# Designing a minibinder for a QdtA cupin protein

How can a small protein hold on to a surface that mixes exposed strand edges, oily side chains and charges? Backbone groups need hydrogen-bond partners, while nonpolar patches need cover from water. The target here is a sugar 3,4-ketoisomerase QdtA cupin domain-containing protein from an Actinomycetota bacterium, and the binder has 70 residues.

Target sequence: MTDSKSAMPSWARVITEADGLLGVSEFTDMPFVPQRFFWLSAIKGDAIRADHAHRTCHQMLICLAGSLTATITDIDRNVVEHTMSVGTTIHLAPQNWLELSAFSKDAVLGVLASEPYDQSEYITERSEFFGLAS

Starting binder: MDERERELARRLYESLLALAENGEIESDEDSPDEFVEVDDEGNLYLHVRGRKFLFKATPEGRLEVRRLPR

Predicted starting complex, target first:
Amino acid sequence: MTDSKSAMPSWARVITEADGLLGVSEFTDMPFVPQRFFWLSAIKGDAIRADHAHRTCHQMLICLAGSLTATITDIDRNVVEHTMSVGTTIHLAPQNWLELSAFSKDAVLGVLASEPYDQSEYITERSEFFGLAS
Amino acid sequence: MDERERELARRLYESLLALAENGEIESDEDSPDEFVEVDDEGNLYLHVRGRKFLFKATPEGRLEVRRLPR
């Protein structure tokens, strides 16, 4: 994978237009239908957000403005760091630990999630998360 | 156009309509200028401090995302 575009799932792309960027996702190939939307904005640059994993929920992360870093750790402790800029899209599959950091002042991250908010499917303790590998 | 693709596009469209009423913000600052809305065609607009972003479900079964002029 290359820079921000290489983080893209196979069903998403960014098209450069005369007056901006157009993000396109092929809905028939998306792994879920969005049930919840939220966004992050005006996050302090030294903050860490997310810092958890989901048992079952899928998320599509879309950098709408500015930049941030998404660090994704799987249950086998493999770590991938993505620098997200405008248009960068990440499919966060279940059973992946997400940390969001290095937000620029103007950063806006949009998140489409496959499930309504349900605290019971969150994993907030790393020892529990890595226990899924057994 | 595939019948399954039409059904999925409809589900995305209906999903976007519902999201407009339940959109949530996570921010370190309070801001009345951050919200979502939906128009009569089911397009979802995210407003973030004077910046505007469009999420559109097309009849072809695509989700299009773009920043709009002020």

All structures and changes in binding come from computation, not experiment. Each mutant alters the binder, starting from the best design so far, and is compared with that design.

## 1. L8M+D28E

Q: Does L8M+D28E raise, lower or preserve predicted binding?

A: It preserves it, and is not kept. In the binder's helix, Met8 retains contact with target Phe27 but loses Thr28. The longer loop residue Glu28 still pairs with target Arg49, trading contacts at Ala42 through Lys44 for Trp39 and Leu40.

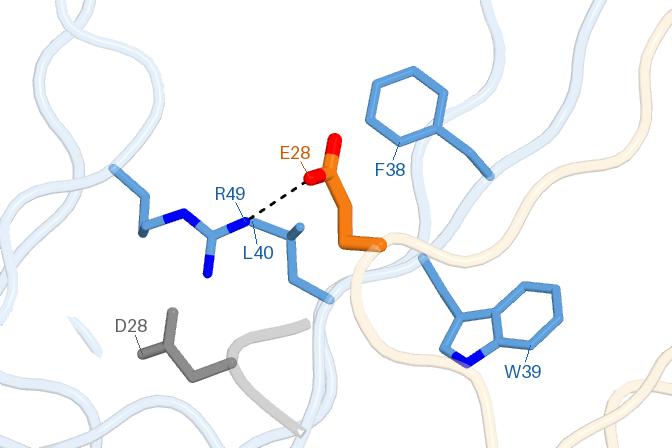
D28E near target Trp39, Leu40 and Arg49, with the old binder laid onto the new pose; old side chains are gray, new ones orange and target residues blue. Throughout, dashed lines are the polar contacts of just the one model drawn; a bond that most other predictions lack is treated as absent in the text.

## 2. V65W+R67E

Q: Is predicted binding increased, decreased or unchanged by V65W+R67E?

A: Increased, and both mutations are carried forward. On the binder's last strand, Trp65 keeps valine's backbone hydrogen bond to target Gly23 and adds packing against Gly23, Ile62, Leu64 and Gly87. Position 67 only grazes target Leu21 either way. Burying the large ring plausibly helps, though this pair cannot isolate it.

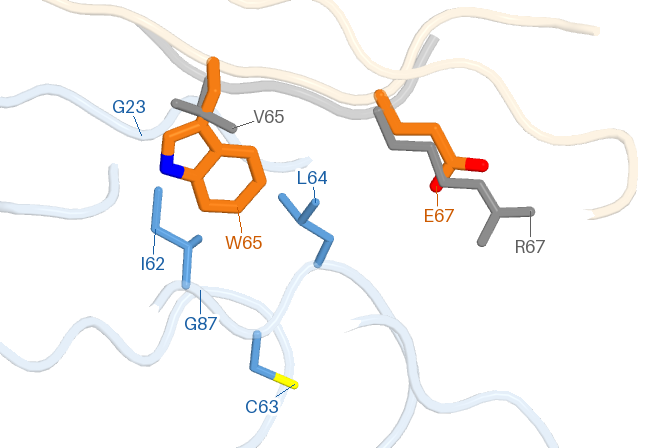
V65W+R67E with target Gly23, Ile62, Leu64 and Gly87.

## 3. E5D

Q: True or false: E5D would boost predicted affinity.

A: False; it stays level. Neither acid makes steady target contact from this helix position, so Glu5 remains.

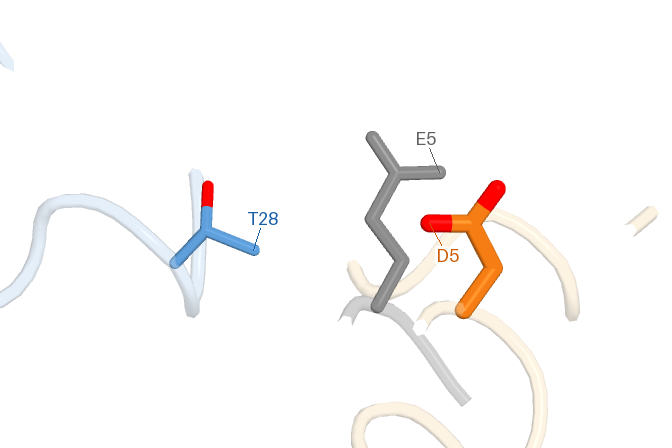
E5D with target Thr28.

## 4. R4Y

Q: Is R4Y expected to increase affinity?

A: No change is expected. In the helix, Arg4 has no steady contact and tyrosine merely brushes target Thr28, probably burying too little to matter. Arg4 stays.

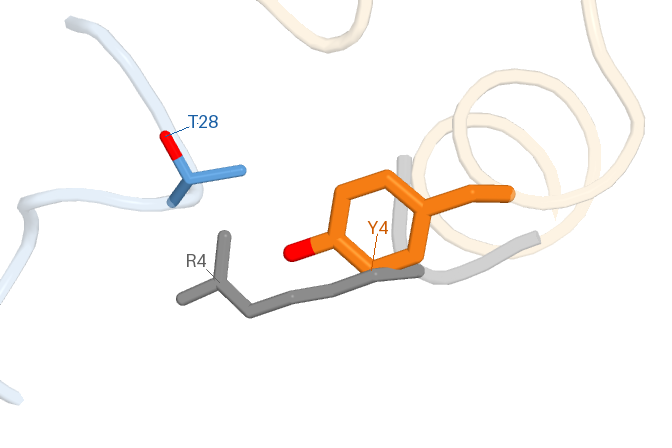
R4Y near target Thr28, with the old binder laid onto the new pose.

## 5. L63E

Q: Does L63E leave predicted binding better or worse?

A: Far worse. Leu63, on the binder's last strand, forms a backbone hydrogen bond with target Ser25, whereas the mutant cannot be placed on the target reliably. Burying a charge near target Phe27 and Met60 may be the cost. Leucine stays.

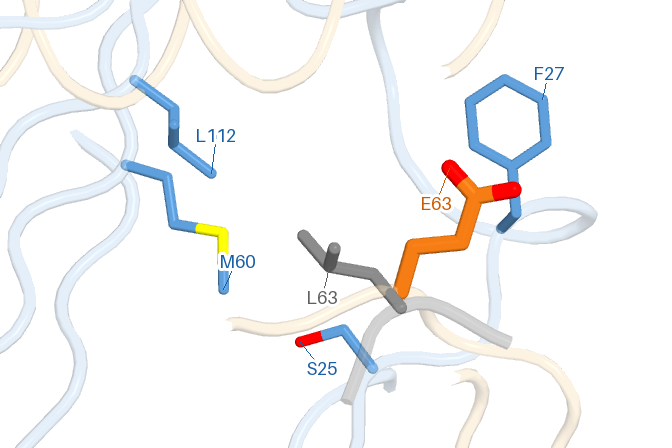
L63E laid onto the earlier pose, with target Ser25, Phe27, Met60 and Leu112.

## 6. R51D

Q: Might R51D make this a weaker binder?

A: Not weaker, just equivalent in the prediction. From the fourth strand, Arg51 only skims target Ala65 and Asp106, and aspartate makes no steady contact. The charge reversal seems too peripheral to count and is dropped.

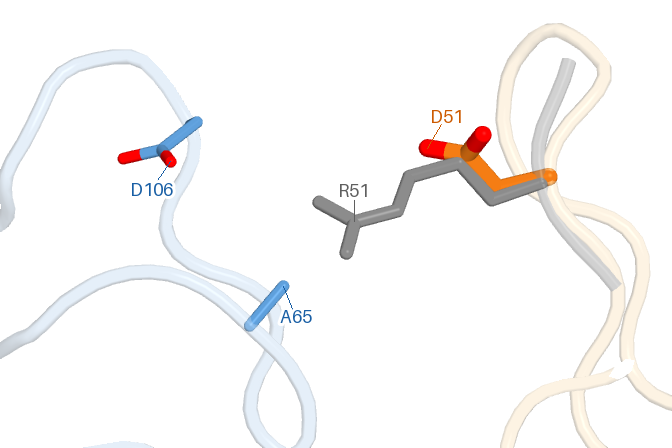
R51D with target Ala65 and Asp106.

## 7. P32E+V48A

Q: Does P32E+V48A raise, lower or preserve modelled binding?

A: It preserves it, and neither mutation is kept. Loop position 32 has no steady target contact before or after. On the third strand, Ala48 still reaches target Val108 as valine did, and binder Arg49 now joins it.

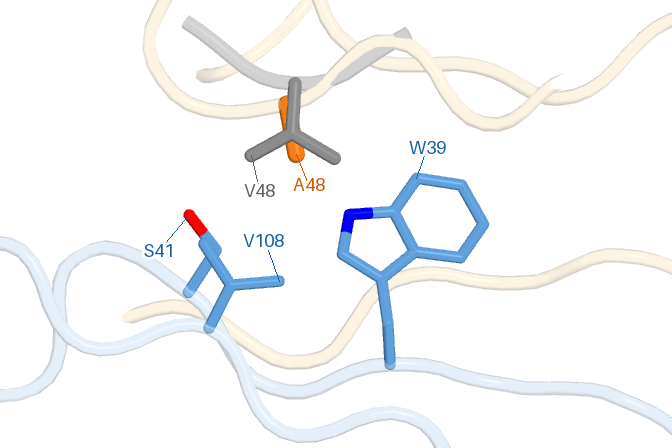
V48A with target Trp39, Ser41 and Val108.

## 8. E67F

Q: How would you classify the predicted effect of E67F?

A: Binding is decreased, so Glu67 stays. Where glutamate hardly meets target Leu21, phenylalanine makes a backbone hydrogen bond to it and packs against Leu21, Leu64, Val86 and Gly87. These added contacts do not explain the loss.

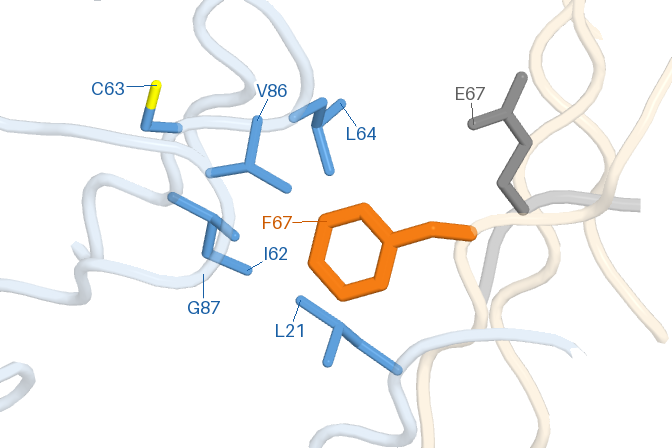
E67F with target Leu21, Leu64, Val86 and Gly87.

## 9. F55Y

Q: True or false: F55Y would boost computed affinity.

A: False; it falls sharply, and Phe55 stays. This fourth-strand residue rests on target Phe37 and Leu64. Tyrosine also reaches Ile62 and Leu112, but probably buries its hydroxyl among groups that cannot hydrogen-bond to it.

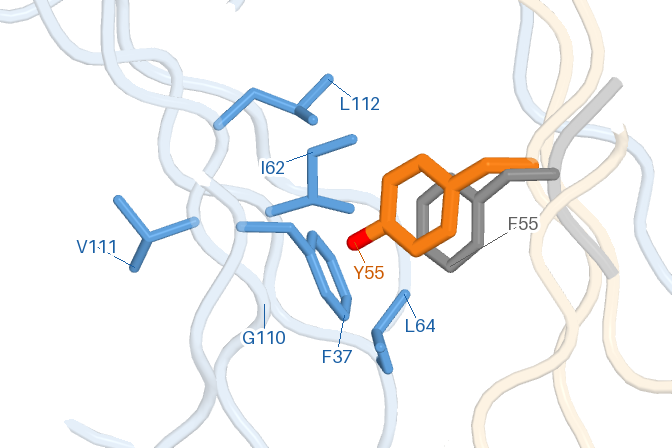
F55Y with target Phe37, Ile62, Leu64 and Leu112.

## 10. F55L+W65H

Q: Is F55L+W65H expected to increase affinity?

A: No; a large decrease is expected, and both are dropped. Leu55 keeps target Phe37 but loses Leu64, while the smaller, more polar His65 loses Gly87. Either could thin the nonpolar packing, and their shares cannot be separated.

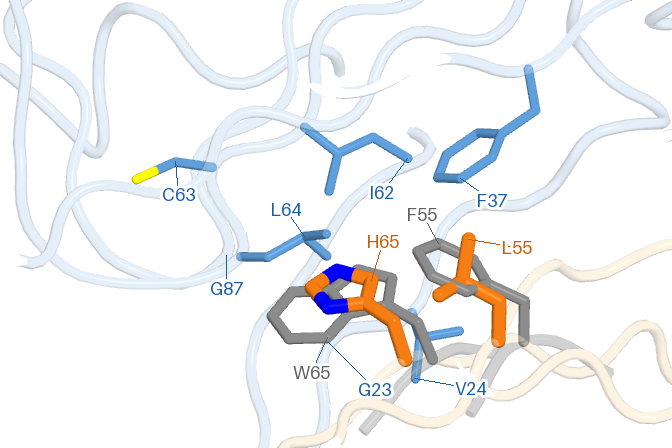
F55L+W65H with target Gly23, Phe37, Ile62, Leu64 and Gly87.

## 11. W65S

Q: Is the binder predicted to do better or worse with W65S?

A: Worse, so Trp65 stays. Serine retains the backbone bond to target Gly23 but gives up all the ring's packing, including Ile62, Leu64 and Gly87. This suggests the side chain itself contributes.

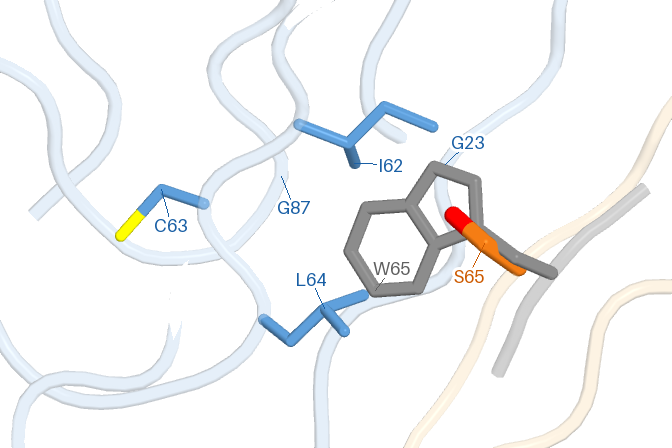
W65S with target Gly23, Ile62, Leu64 and Gly87.

## 12. W65T

Q: Could you tell me whether W65T weakens binding?

A: Yes, it is predicted to be much weaker, and is dropped. Like serine, threonine keeps only the backbone bond to target Gly23, apparently leaving the nonpolar patch uncovered. The contacts do not show why its loss is larger.

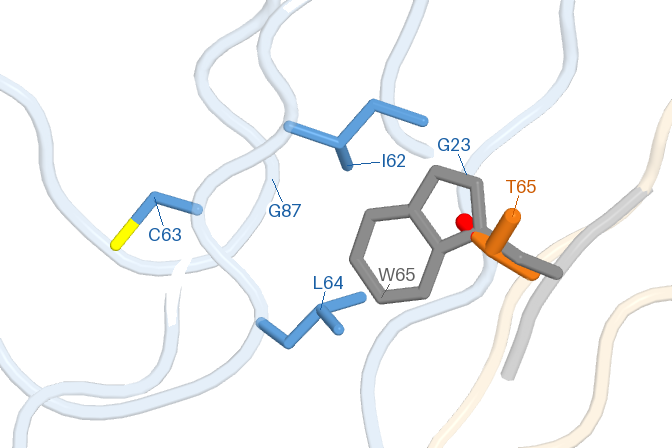
W65T with target Gly23, Ile62, Leu64 and Gly87.

## 13. E64F

Q: Does E64F raise, lower or preserve predicted binding?

A: It preserves it, and Glu64 stays. On the last strand, phenylalanine adds target Val24 to the existing Leu22 contact. Meanwhile binder Asp28 loses touch with target Ala42 and Ile43, perhaps offsetting any gain.

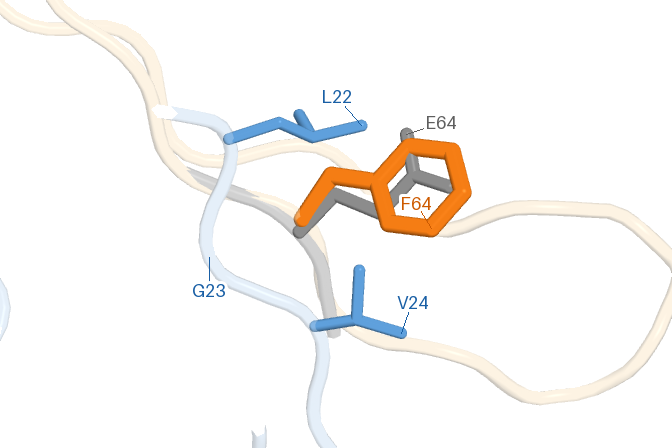
E64F with target Leu22, Gly23 and Val24.

## 14. L63S+R66Y

Q: Is modelled binding increased, decreased or unchanged by L63S+R66Y?

A: Greatly decreased, and neither is kept. No trustworthy bound arrangement emerges. Beforehand, Leu63 pairs with target Ser25, while Arg66 forms a salt bridge with target Glu17 and lies against Leu22. Losing leucine's oily bulk would fit the L63E result, but losing the salt bridge could also matter.

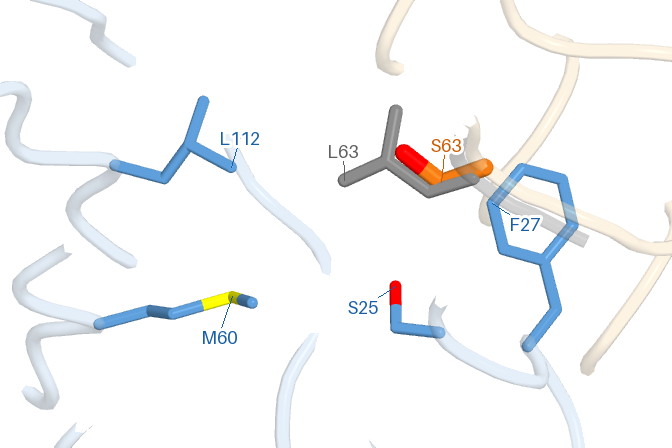
L63S with target Ser25, Phe27, Met60 and Leu112.

## 15. V48F

Q: True or false: V48F would boost predicted affinity.

A: False; it goes down, so Val48 stays. Phenylalanine contacts target Ser41 as well as Val108, while binder Glu34 stops packing against target Trp39. Since alanine was tolerated alongside P32E, crowding is a reasonable inference.

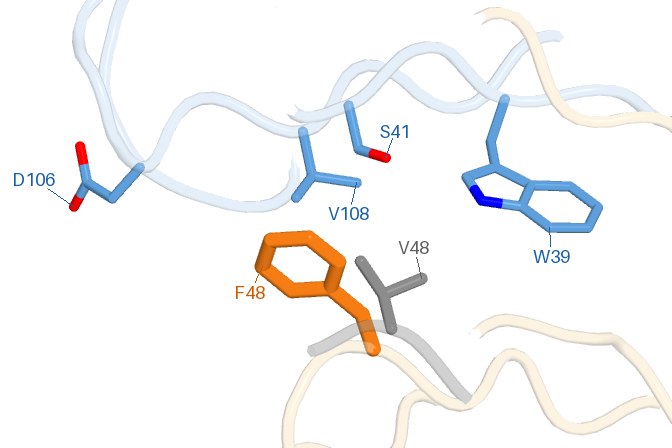
V48F with target Trp39, Ser41 and Val108.

## 16. E24A

Q: Is E24A expected to increase affinity?

A: No change is expected, and Glu24 stays. Alanine gives up the salt bridge to target Arg36 but keeps the first strand's backbone bonds to target Phe37 and Trp39. That pairing appears to matter more than the charge.

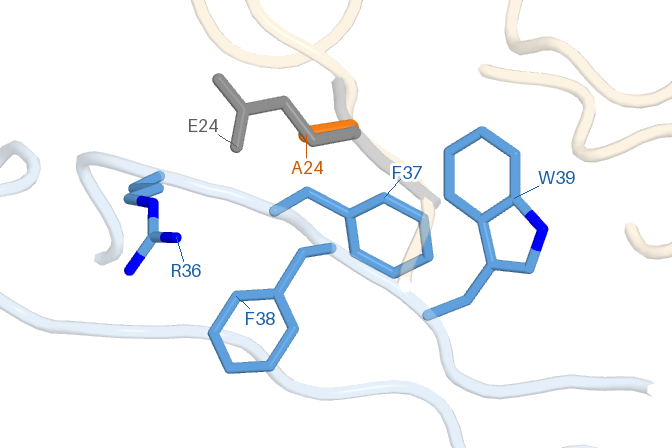
E24A with target Arg36, Phe37 and Trp39.

## 17. F35M+F55W

Q: Does F35M+F55W leave computed binding better or worse?

A: Neither; it looks about equal, and the pair is not kept. Second-strand position 35 only brushes target Trp39 either way. Trp55 covers target Phe37 and Leu64 as phenylalanine did, suggesting that tyrosine's trouble was its hydroxyl rather than its size.

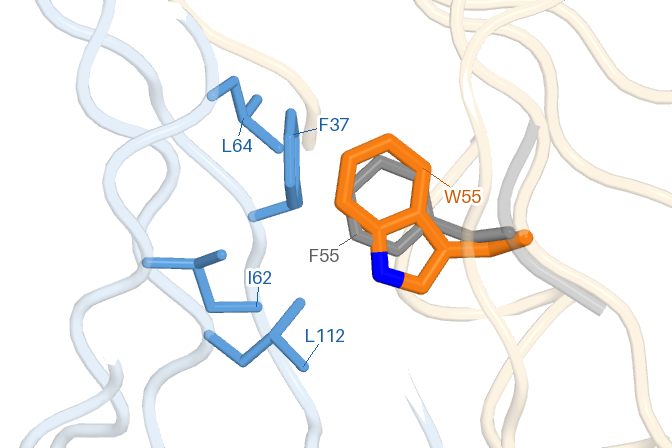
F55W with target Phe37, Ile62, Leu64 and Leu112.

## 18. L19S

Q: Might L19S make the binder weaker?

A: Not weaker; it is predicted to be equivalent, and Leu19 stays. From the helix, leucine lies across target Pro34 through Phe37. Serine packs less widely but hydrogen-bonds to the backbone of target Gln35, Arg36 and Phe37, which may compensate.

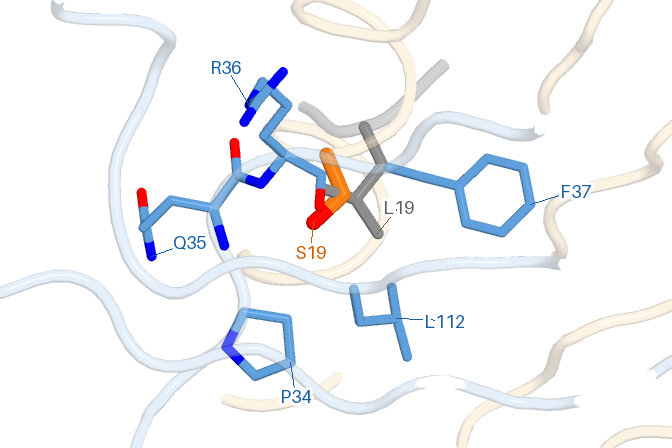
L19S with target Pro34, Gln35, Arg36 and Phe37.

## 19. G23A

Q: Does G23A raise, lower or preserve predicted binding?

A: It raises it, and is kept. This binder loop residue scarcely touches target Phe37 and Trp39 before or after, so its own contacts do not explain the gain. Alanine may stiffen the loop, and binder Leu19 now reaches target Leu112.

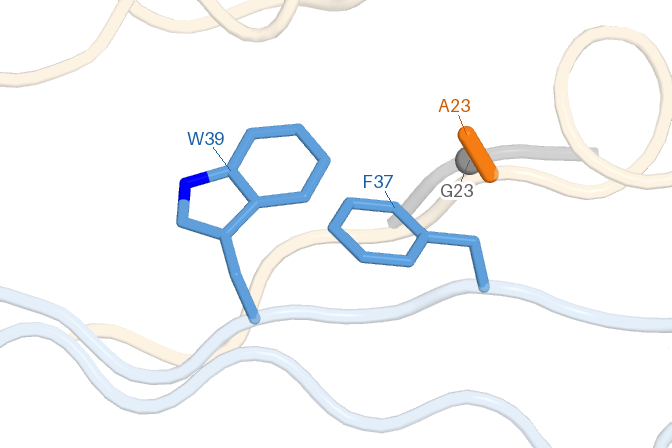
G23A with target Phe37 and Trp39.

## What this target wants

The best design overall carries G23A+V65W+R67E. It is predicted to bind far better than the starting design, with a confidently modelled interface.

Final binder: MDERERELARRLYESLLALAENAEIESDEDSPDEFVEVDDEGNLYLHVRGRKFLFKATPEGRLEWRELPR

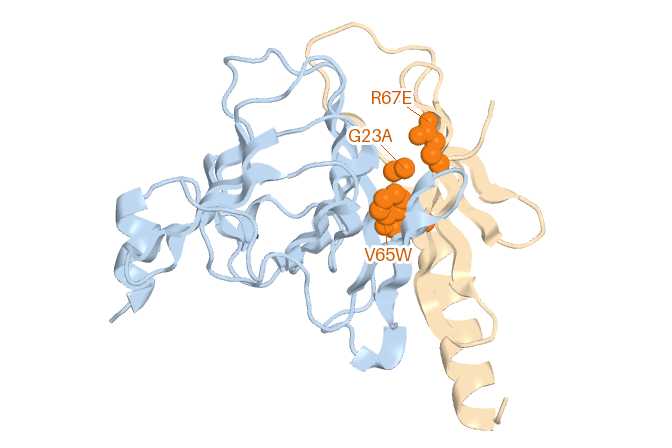
The final complex, with the target pale blue, the binder pale orange and side chains that differ from the start as orange spheres.

The predictions favor a binder that pairs backbones along two stretches of the target and covers the nonpolar surface between them. Binder residues 24 to 28 follow target Phe37 through Ala42, and binder residues 61 to 65 follow target Gly23 through Phe27.

Among the binder's side chains, they favor tryptophan at 65 over target Ile62 and Leu64, leucine at 63, and phenylalanine at 55 against target Phe37 and Leu64, where tryptophan also appears tolerated. Position 48 suits a small nonpolar residue, and loop position 23 prefers alanine to glycine. Binder positions 4, 5, 19, 24, 51 and 64 each accept the substitution tried with little predicted effect.

The predictions argue against a charge at 63, tyrosine at 55, small polar residues at 65, and phenylalanine at 48 or 67. Extra contacts alone do not ensure better predicted binding, because the side chain must also suit the space and polarity around it.